The target is a YdhG-like domain-containing protein, or possibly one domain of it, and the binder is a nanobody. The site consists mostly of helical residues, with a short stretch of loop alongside.

Target sequence: MDKGGINNPEENKSASMQIDKIIKEERTWKGEILIKIRKVINETDPRIYEEVKWKKPSNPAGIPVWSYNGIICFGNILKNSVRLTFPKGVKVVDQDGLFNSRMDSKTVRAVDYFENDTIDEKKLTSVILQIIDMNEKNALKKK

Starting nanobody: DVQLQASGGGSVQAGGSLRLSCVASQNISNFLAMGWYRQVPGSQRERVALILGDVKFYAGSVEGRFTISRDNAKNSIYLQMNNLKPEDSAVYYCRAYLDRWYWGQGTQVTVSS

Predicted starting complex, target first:
């Protein structure tokens, strides 16, 4: 009962507070991008919950993660971009061309957002909806 | 900007059927997604069925029993619910994405054993 199987409201609330802090301490356009991405993700399905993963000495705050029956995506603050990574991105039908990074990966796709980029909410929503369906179906198979 | 009006809820015995309707205030042919969600008190709303473009998704618990459909001429989507079970009892909400997400008001479905 560990790999996306437990949705603990108190741990999720704490993760959301940690993400609030990550965004607040990022006092650049990257923080604004994260706010917009987070809003689109969380509005896509009420069952999506937030986590913070991969805390390290080099990044003690960790990385924001959005999950439902497993990871949907996660957001890295990079030197020149904000990267939203989709571990199952290759399986998504991306007809409208959301993904612009990790295009040679066998499994992963990502979107690098740069200063002055707008968030294509429709394309992002479509990708997230597809991954939620995949995660739900995978969870049913393991039962 | 978009209003969604859900109807068709009611009470039925287990094994029965109901058909929910949702009428949109705008032309639904342009919507990215339309679907049905349900909520039991104390729980989050959960997706029951969704049309994304031309692809239909169903929750595992309703697959084979529920059918979502769309009638663009009537600006409506429907949820045909067959072989209803007590665990299907919930408030059902229509939801749609045009430029952002919109929720309709709920319609109560009650299935007695």
């Amino acid at each position: 009962m560990d790999k996306g199987g437990i949705n603990n409201p108190e741990e999720n609330k704490s993760a959301s507070m940690q993400i609030d802090k990550i965004i607040k301490e990022e006092r650049t356009w990257k923080g604004e991008i994260l706010i917009k991405i987070r809003k689109v993700i969380n509005e896509t399905d009420p069952r999506i919950y937030e986590e913070v993963k991969w805390k390290k000495p080099s990044n003690p705050a960790g990385i924001p993660v959005w999950s439902y029956n497993g990871i949907i995506c996660f957001g890295n603050i990079l030197k020149n971009s904000v990267r939203l990574t989709f571990p199952k991105g290759v399986k998504v039908v991306d007809q409208d061309g959301l993904f612009n990074s990790r295009m040679d990966s066998k499994t992963v796709r990502a979107v690098d957002y740069f200063e002055n980029d707008t968030i294509d909410e429709k394309k992002l929503t479509s990708v997230i909806l597809q991954i939620i369906d995949m995660n739900e179906k995978n969870a049913l198979k393991k039962k | 900007d978009v209003q969604l009006q859900a109807s068709g809820g009611g009470s039925v015995q287990a094994g029965g059927s109901l058909r929910l309707s949702c009428v949109a205030s705008q032309n639904i042919s342009n919507f990215l997604a339309m679907g049905w969600y349900r909520q039991v008190p104390g729980s989050q709303r959960e997706r029951v069925a969704l049309i994304l473009g031309d692809v239909k998704f169903y929750a595992g618990s309703v697959e084979g029993r529920f059918t979502i459909s769309r009638d663009n001429a009537k600006n409506s989507i429907y949820l045909q619910m067959n072989n209803l079970k007590p665990e299907d009892s919930a408030v059902y909400y229509c939801r749609a994405y045009l430029d952002r997400w919109y929720w309709g008001q709920g319609t109560q479905v009650t299935v007695s054993s």

Residues are numbered straight along each chain, without an antibody numbering scheme. Every structure and verdict here comes from a computer prediction, and none from an experiment.

On the target, the site takes in Glu43 and Thr44, the loop from Asp45 to Arg47, and a helical face running from Glu121 to Leu140. The starting nanobody meets that face with CDR1, CDR2 and CDR3, while its framework lies against the loop and reaches the target's Asp133 and Glu136. Each mutant is made from, and compared with, the best design so far, called the parent sequence.

The first mutant changes Arg95 to Val and Tyr97 to Asn, both in CDR3, and it ranks worse. In the parent, Arg95 hydrogen-bonds to the backbone of the target's Glu43 and Thr44, and Tyr97 rests against its Lys122. Valine's side chain cannot donate hydrogen bonds, and asparagine has no ring. The mutant cannot be placed reliably on the target, and either loss could be responsible.

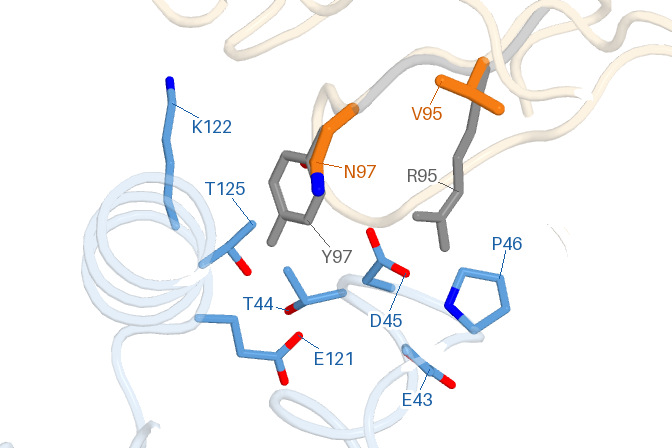
Arg95 to Val and Tyr97 to Asn, laid onto the parent's pose near the target's Glu43, Thr44 and Lys122, with old side chains gray, new ones orange and target residues blue. Throughout, dashed lines are the polar contacts of just the one model drawn; only those that persist from model to model count as bonds in the text.

Ala33 to Leu, in CDR1, gives a far poorer predicted binder. The alanine just grazes the target's Leu129, and with leucine no dependable binding position emerges. Bringing two leucines together sounds attractive, but there is probably too little room here for the larger side chain.

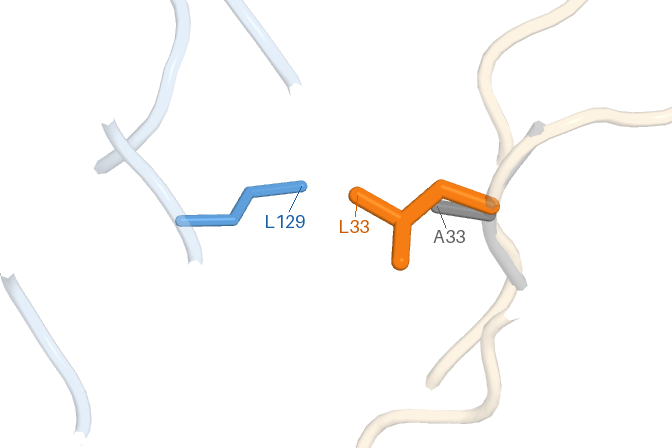
Ala33 to Leu, overlaid on the parent's pose beside the target's Leu129.

Gly53 to Asn in CDR2, together with Leu98 to His in CDR3, outperforms the parent in silico. Neither original residue has a consistent contact, whereas Asn53 brushes the target's Ser126 and His98 its Lys122. Polar side chains may suit these edges of the interface, though such faint contacts explain little and neither mutation can be credited alone. Both join the parent sequence.

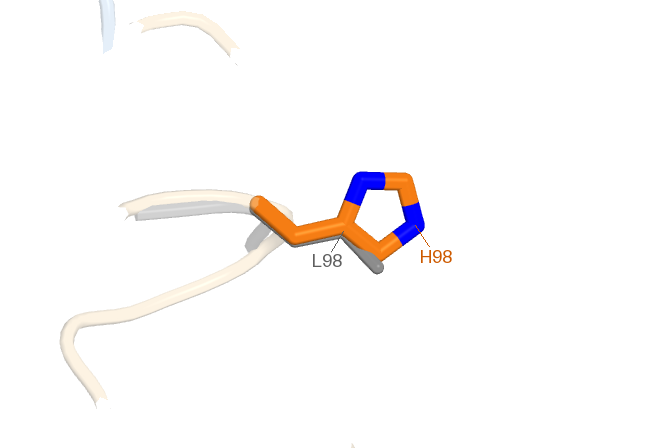
Leu98 to His, with no target residue near enough to draw.

With Tyr58 to Met, in CDR2, the nanobody is predicted to bind more weakly. The tyrosine lightly touches the target's Asp133 and Lys137, while methionine keeps no regular contact. The binder's Trp101 gains a hydrogen bond to the backbone of the target's Glu43, but that apparently does not make up for losing the ring and its hydroxyl.

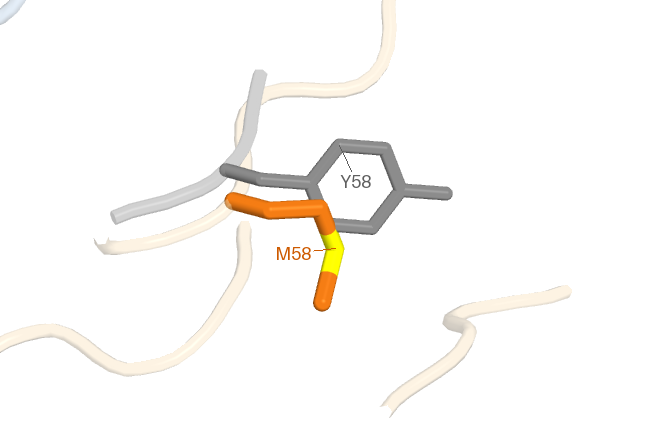
Tyr58 to Met, with no target residue within drawing range.

Pairing Asn53 to Asp with Tyr97 to Thr ranks far worse, and the modelled placement becomes uncertain. Aspartate adds a negative charge where asparagine skimmed the target's Ser126, on a helix that already carries several acids. Threonine replaces the ring that lay against the target's Lys122. This is another setback involving a small residue at 97, though it again has a companion mutation.

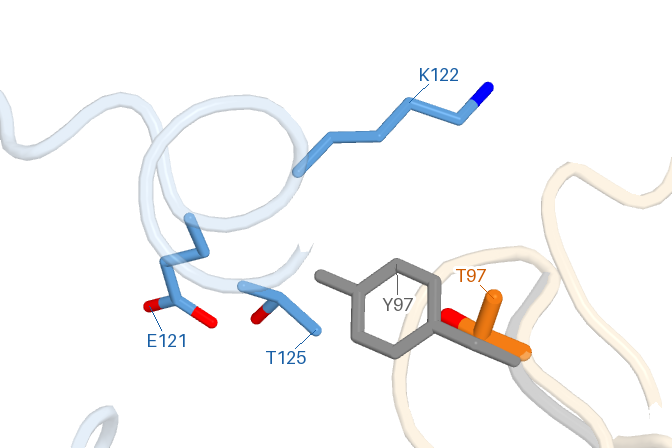
Tyr97 to Thr, superimposed on the parent's pose near the target's Glu121, Lys122 and Thr125.

Leu52 to Tyr and Phe57 to Tyr, both in CDR2, are together computed to be unfavorable. Leu52 nestles against the target's Ser126, Leu129 and Gln130. Tyr52 trades Gln130 for Thr125 and hydrogen-bonds to the backbone of Lys122, while Tyr57 extends the old contact with Asp133 to Leu129 and Gln130.

The binder also gains contacts with the target's Pro46 and Glu136. However, its Leu32 loses the target's Thr125, and its Trp101 loses both Thr125 and Leu129. The tyrosines seem to displace packing at the center that is worth more than what they add.

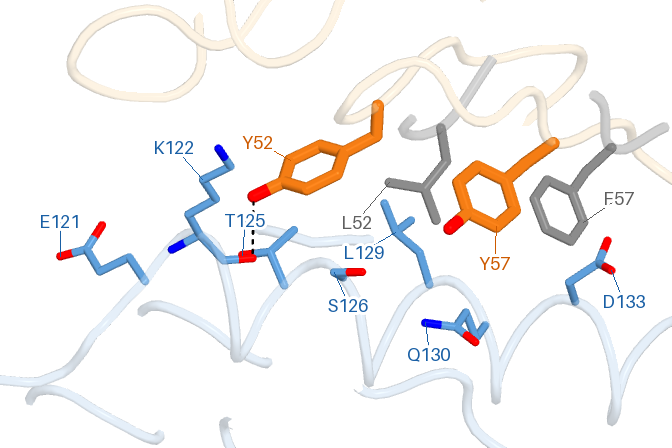
Leu52 to Tyr and Phe57 to Tyr along the target's helix, including Lys122, Thr125, Leu129 and Asp133.

Val55 to Thr, also in CDR2, ranks better and is carried forward. Neither residue makes a lasting contact with the target, so the interface offers no explanation. Threonine has much the same shape as valine with a hydroxyl in place of a methyl, which might suit the solvent or the loop's conformation.

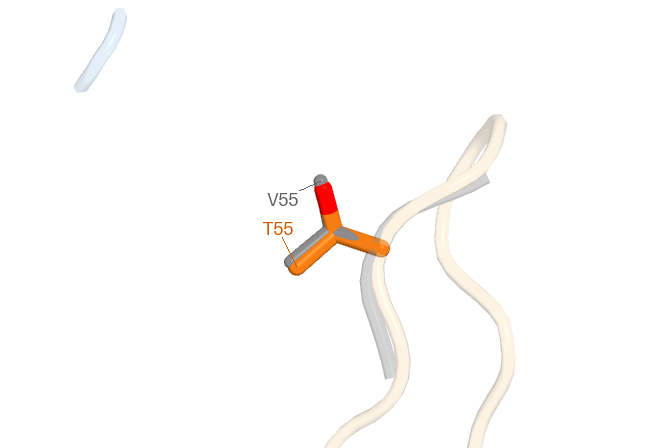
Val55 to Thr, with no target residue close enough to show.

Changing Arg95 to Trp leaves a much poorer predicted binder, with no trustworthy placement on the target. Arginine's long, flexible side chain offers hydrogen-bond donors to the backbone of the target's Glu43 and Thr44, and a rigid indole is unlikely to reproduce that geometry. Since this mutation comes alone, it shows that position 95 matters in its own right.

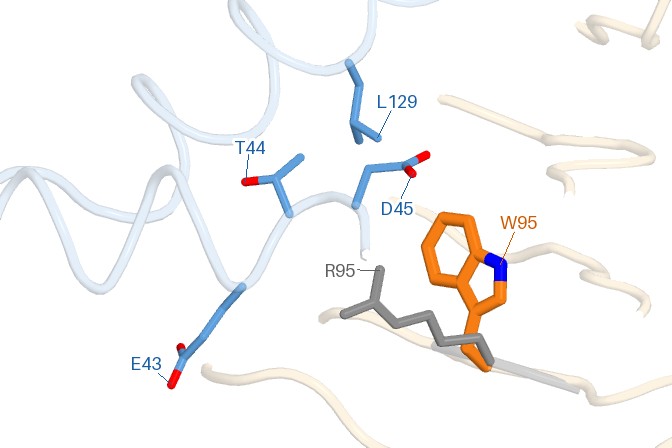
Arg95 to Trp, laid onto the parent's pose by the target's Glu43, Thr44, Asp45 and Leu129.

The combination of Leu32 to Met in CDR1 and Tyr97 to Pro underperforms badly in silico. Both original residues press against the target's Lys122 and Thr125, and Leu32 also reaches Ser126. The mutant settles into no convincing pose. Proline removes the ring and constrains the CDR3 backbone, making it the likelier culprit, but the more flexible methionine cannot be cleared.

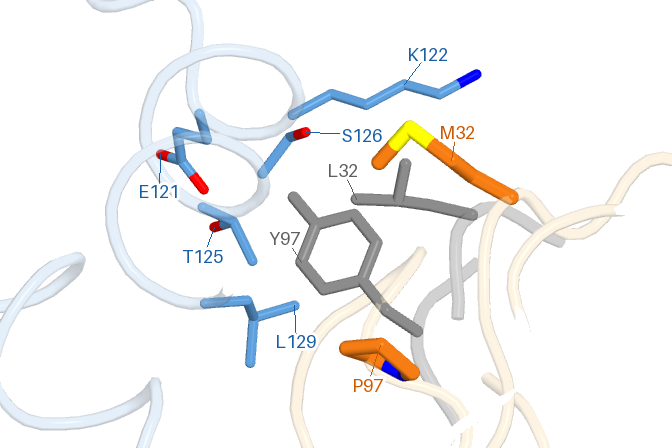
Leu32 to Met and Tyr97 to Pro, overlaid on the parent's pose near the target's Lys122, Thr125 and Ser126.

Phe57 to Leu with Tyr97 to Trp is predicted to bind far more tightly. Leu57 keeps the contact with the target's Asp133 using a smaller side chain. Trp97 retains Lys122 and Thr125 and extends to Glu121, its broad ring well suited to the hydrocarbon portions of those side chains. In the framework, the binder's Gln44 gains packing against the target's Pro46, and the binder's Arg47 leans against Asp133 and forms a salt bridge with Glu136. Both mutations enter the parent sequence, with their separate contributions unknown.

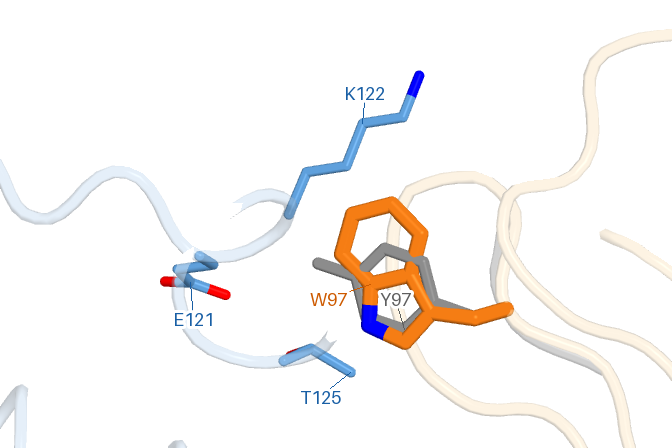
Tyr97 to Trp beside the target's Glu121, Lys122 and Thr125.

Leu32 to Lys plus Trp101 to His, in CDR3, ranks much worse and yields no reliable pose. Trp101 spans the site, touching the target's Glu43, Thr44, Thr125 and Leu129 and hydrogen-bonding to the Glu43 backbone. Histidine is probably too small to do the same. Lysine, meanwhile, puts a positive charge where leucine lay against the target's Lys122, so either change could be damaging.

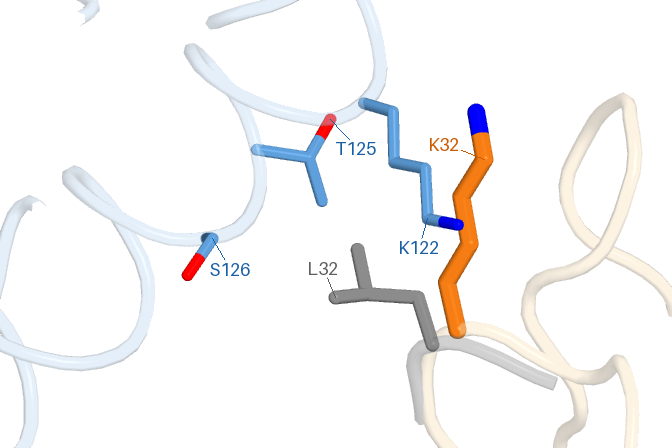
Leu32 to Lys, superimposed on the parent's pose next to the target's Lys122, Thr125 and Ser126.

Leu32 to Glu with Asn53 to Met is computed to be strongly unfavorable. Glu32 does form a salt bridge with the target's Lys122, but gives up leucine's contacts with Thr125 and Ser126. Met53 loses the light touch on Ser126, and the binder's neighboring Leu52 comes away from the target's Gln130. An exposed salt bridge appears to be poor compensation for that lost packing.

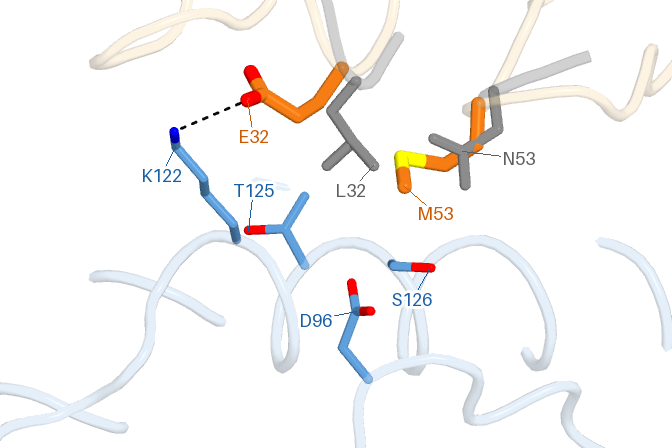
Leu32 to Glu and Asn53 to Met near the target's Lys122, Thr125 and Ser126.

Reverting Trp97 to Tyr while changing His98 to Gly leaves the ranking about the same, and the parent stays. Tyrosine holds the target's Lys122 and Thr125 but not Glu121, and position 98 has no persistent contact either way. At the target's Pro46, packing by the binder's Trp103 replaces that by its Gln44. Unless the mutations offset each other, neither the larger ring nor the histidine is essential.

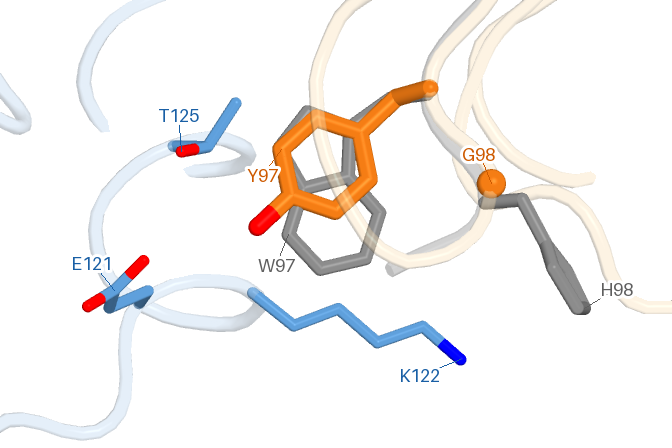
Trp97 to Tyr and His98 to Gly, shown with the target's Glu121, Lys122 and Thr125.

A mutant carrying Leu57 to Gly and Arg95 to His is a far poorer predicted binder, and its position on the target is unclear. Glycine removes the side chain that met the target's Asp133. Histidine can donate hydrogen bonds, but may be too short to reach the backbone of Glu43 and Thr44. That fits the other replacements of Arg95, although the glycine could contribute too.

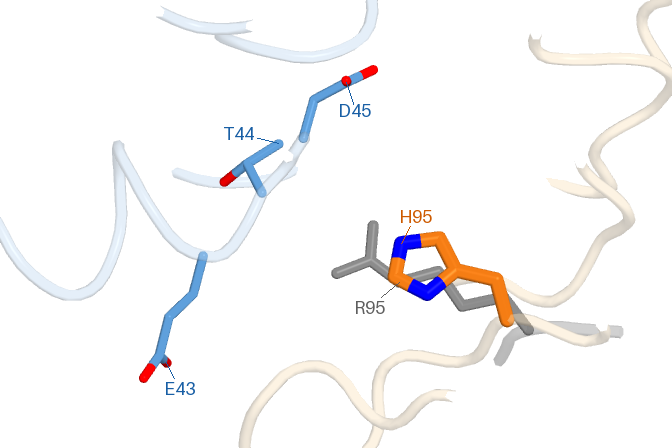
Arg95 to His by the target's Glu43, Thr44 and Asp45.

Leu32 to Trp combined with Asn53 to Val ranks far below the parent. Tryptophan touches the same target residues as leucine, namely Lys122, Thr125 and Ser126, but Val53 makes no stable contact and the binder's Leu52 loses Ser126 and Gln130. Either extra bulk at 32 or the loss of asparagine may shift CDR2 away from the helix.

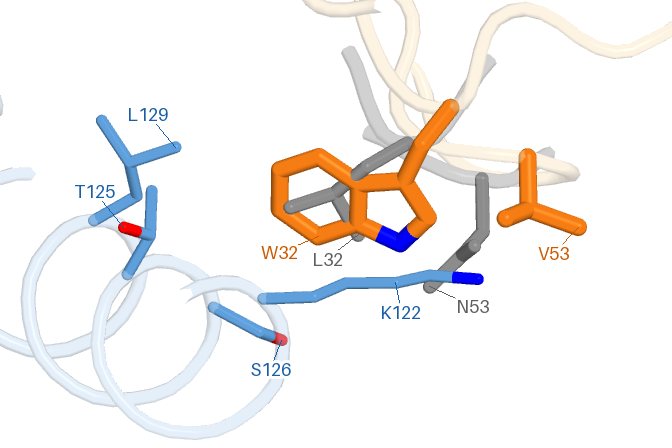
Leu32 to Trp and Asn53 to Val near the target's Lys122, Thr125, Ser126 and Leu129.

Trp97 to Tyr, now with Arg100 to Lys in CDR3, performs about as well as the parent in silico and is not adopted. Position 100 stays positively charged and has no regular partner on the target. Tyr97 again lets go of the target's Glu121, and the binder's Gln44 loses its packing against Pro46, at little apparent cost. Both reversions hint that Leu57 contributed to the earlier large gain, though it is never tested alone.

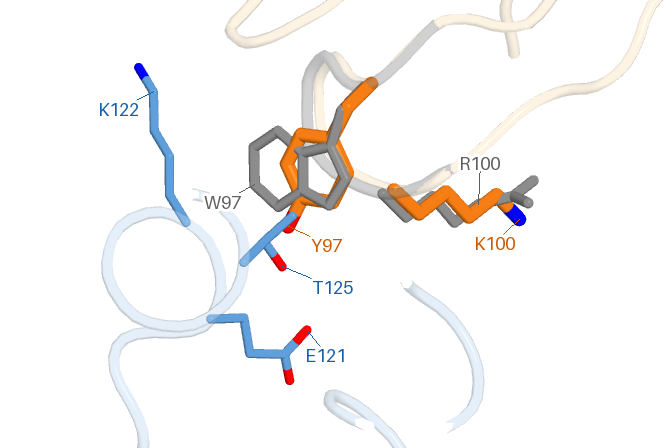
Trp97 to Tyr and Arg100 to Lys, shown with the target's Glu121, Lys122 and Thr125.

On its own, Leu52 to Asn is predicted to bind much more weakly, with no well-defined pose. Leucine covers the target's Ser126, Leu129 and Gln130. Asparagine is similar in size but polar, so the result suggests that this spot, beside Leu129, needs a hydrophobic side chain.

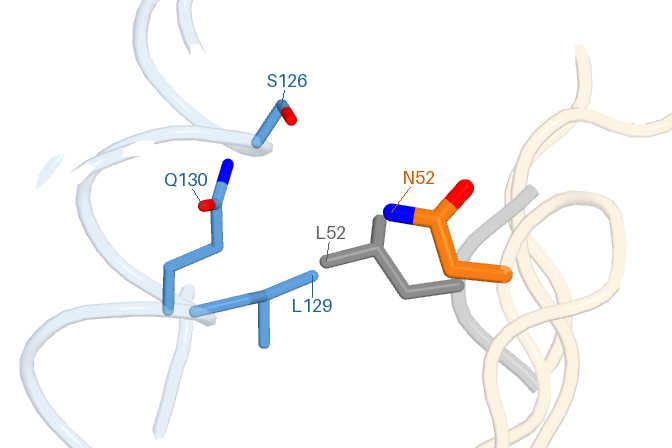
Leu52 to Asn, laid onto the parent's pose against the target's Ser126, Leu129 and Gln130.

Asn53 to Ser with Ala59 to Ile, both in CDR2, underperforms by a wide margin in silico. Isoleucine only grazes the target's Glu136, just as alanine does. Serine loses the faint contact with Ser126, and the binder's Leu52 again parts from Gln130. That loss also accompanies methionine and valine at 53, so asparagine may help position the loop, although each of those mutants has a second mutation.

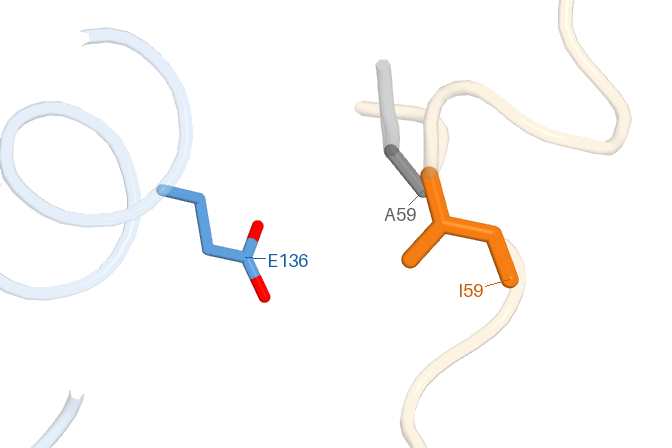
Ala59 to Ile next to the target's Glu136.

The best design overall is the parent sequence carrying Gly53 to Asn, Val55 to Thr, Phe57 to Leu, Tyr97 to Trp and Leu98 to His. It ranks far better than the start, and its interface is predicted with confidence.

Final nanobody: DVQLQASGGGSVQAGGSLRLSCVASQNISNFLAMGWYRQVPGSQRERVALILNDTKLYAGSVEGRFTISRDNAKNSIYLQMNNLKPEDSAVYYCRAWHDRWYWGQGTQVTVSS

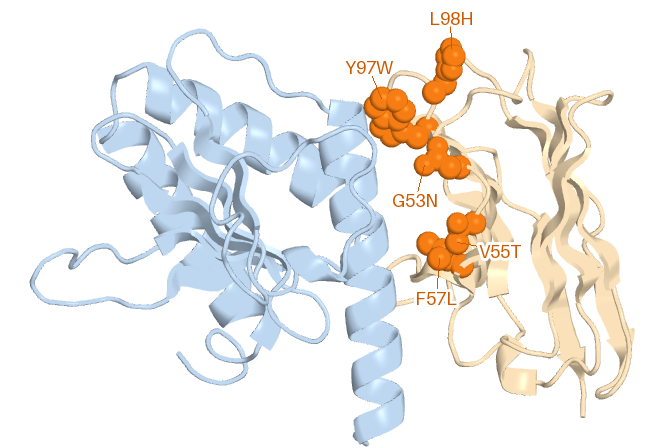
The whole final complex, with the target pale blue, the binder pale orange and the side chains that differ from the start as orange spheres.

For this target, the predictions favor hydrophobic cover over the helix from Lys122 to Gln130, supplied by the binder's Leu32, Leu50 and Leu52, with Trp101 bridging from the target's Thr125 and Leu129 to its Glu43 and Thr44. They favor arginine at binder position 95 for hydrogen bonds to the backbone of those last two residues, and an aromatic ring at 97, either tryptophan or tyrosine, against the target's Lys122 and Thr125.

Around that core, the preferred binder keeps a small Ala33, Asn53 and Thr55 in CDR2, Leu57 against the target's Asp133, and Tyr58 near its Lys137. The binder's framework Arg47 forms salt bridges with the target's Asp133 and Glu136, and its Gln44 hydrogen-bonds to the backbone of the target's Pro46, though neither is tested by mutation. Positions 98 and 100 look more forgiving.

The predictions argue against replacing Arg95, enlarging Ala33 or putting a polar residue at 52. Less directly, since these mutations come in pairs, they discourage replacing Leu32 or Asn53, shrinking Trp101 and removing the ring at 97. A new hydrogen bond or salt bridge is unlikely to help if it costs the binder its packing around the target's Thr125 and Leu129.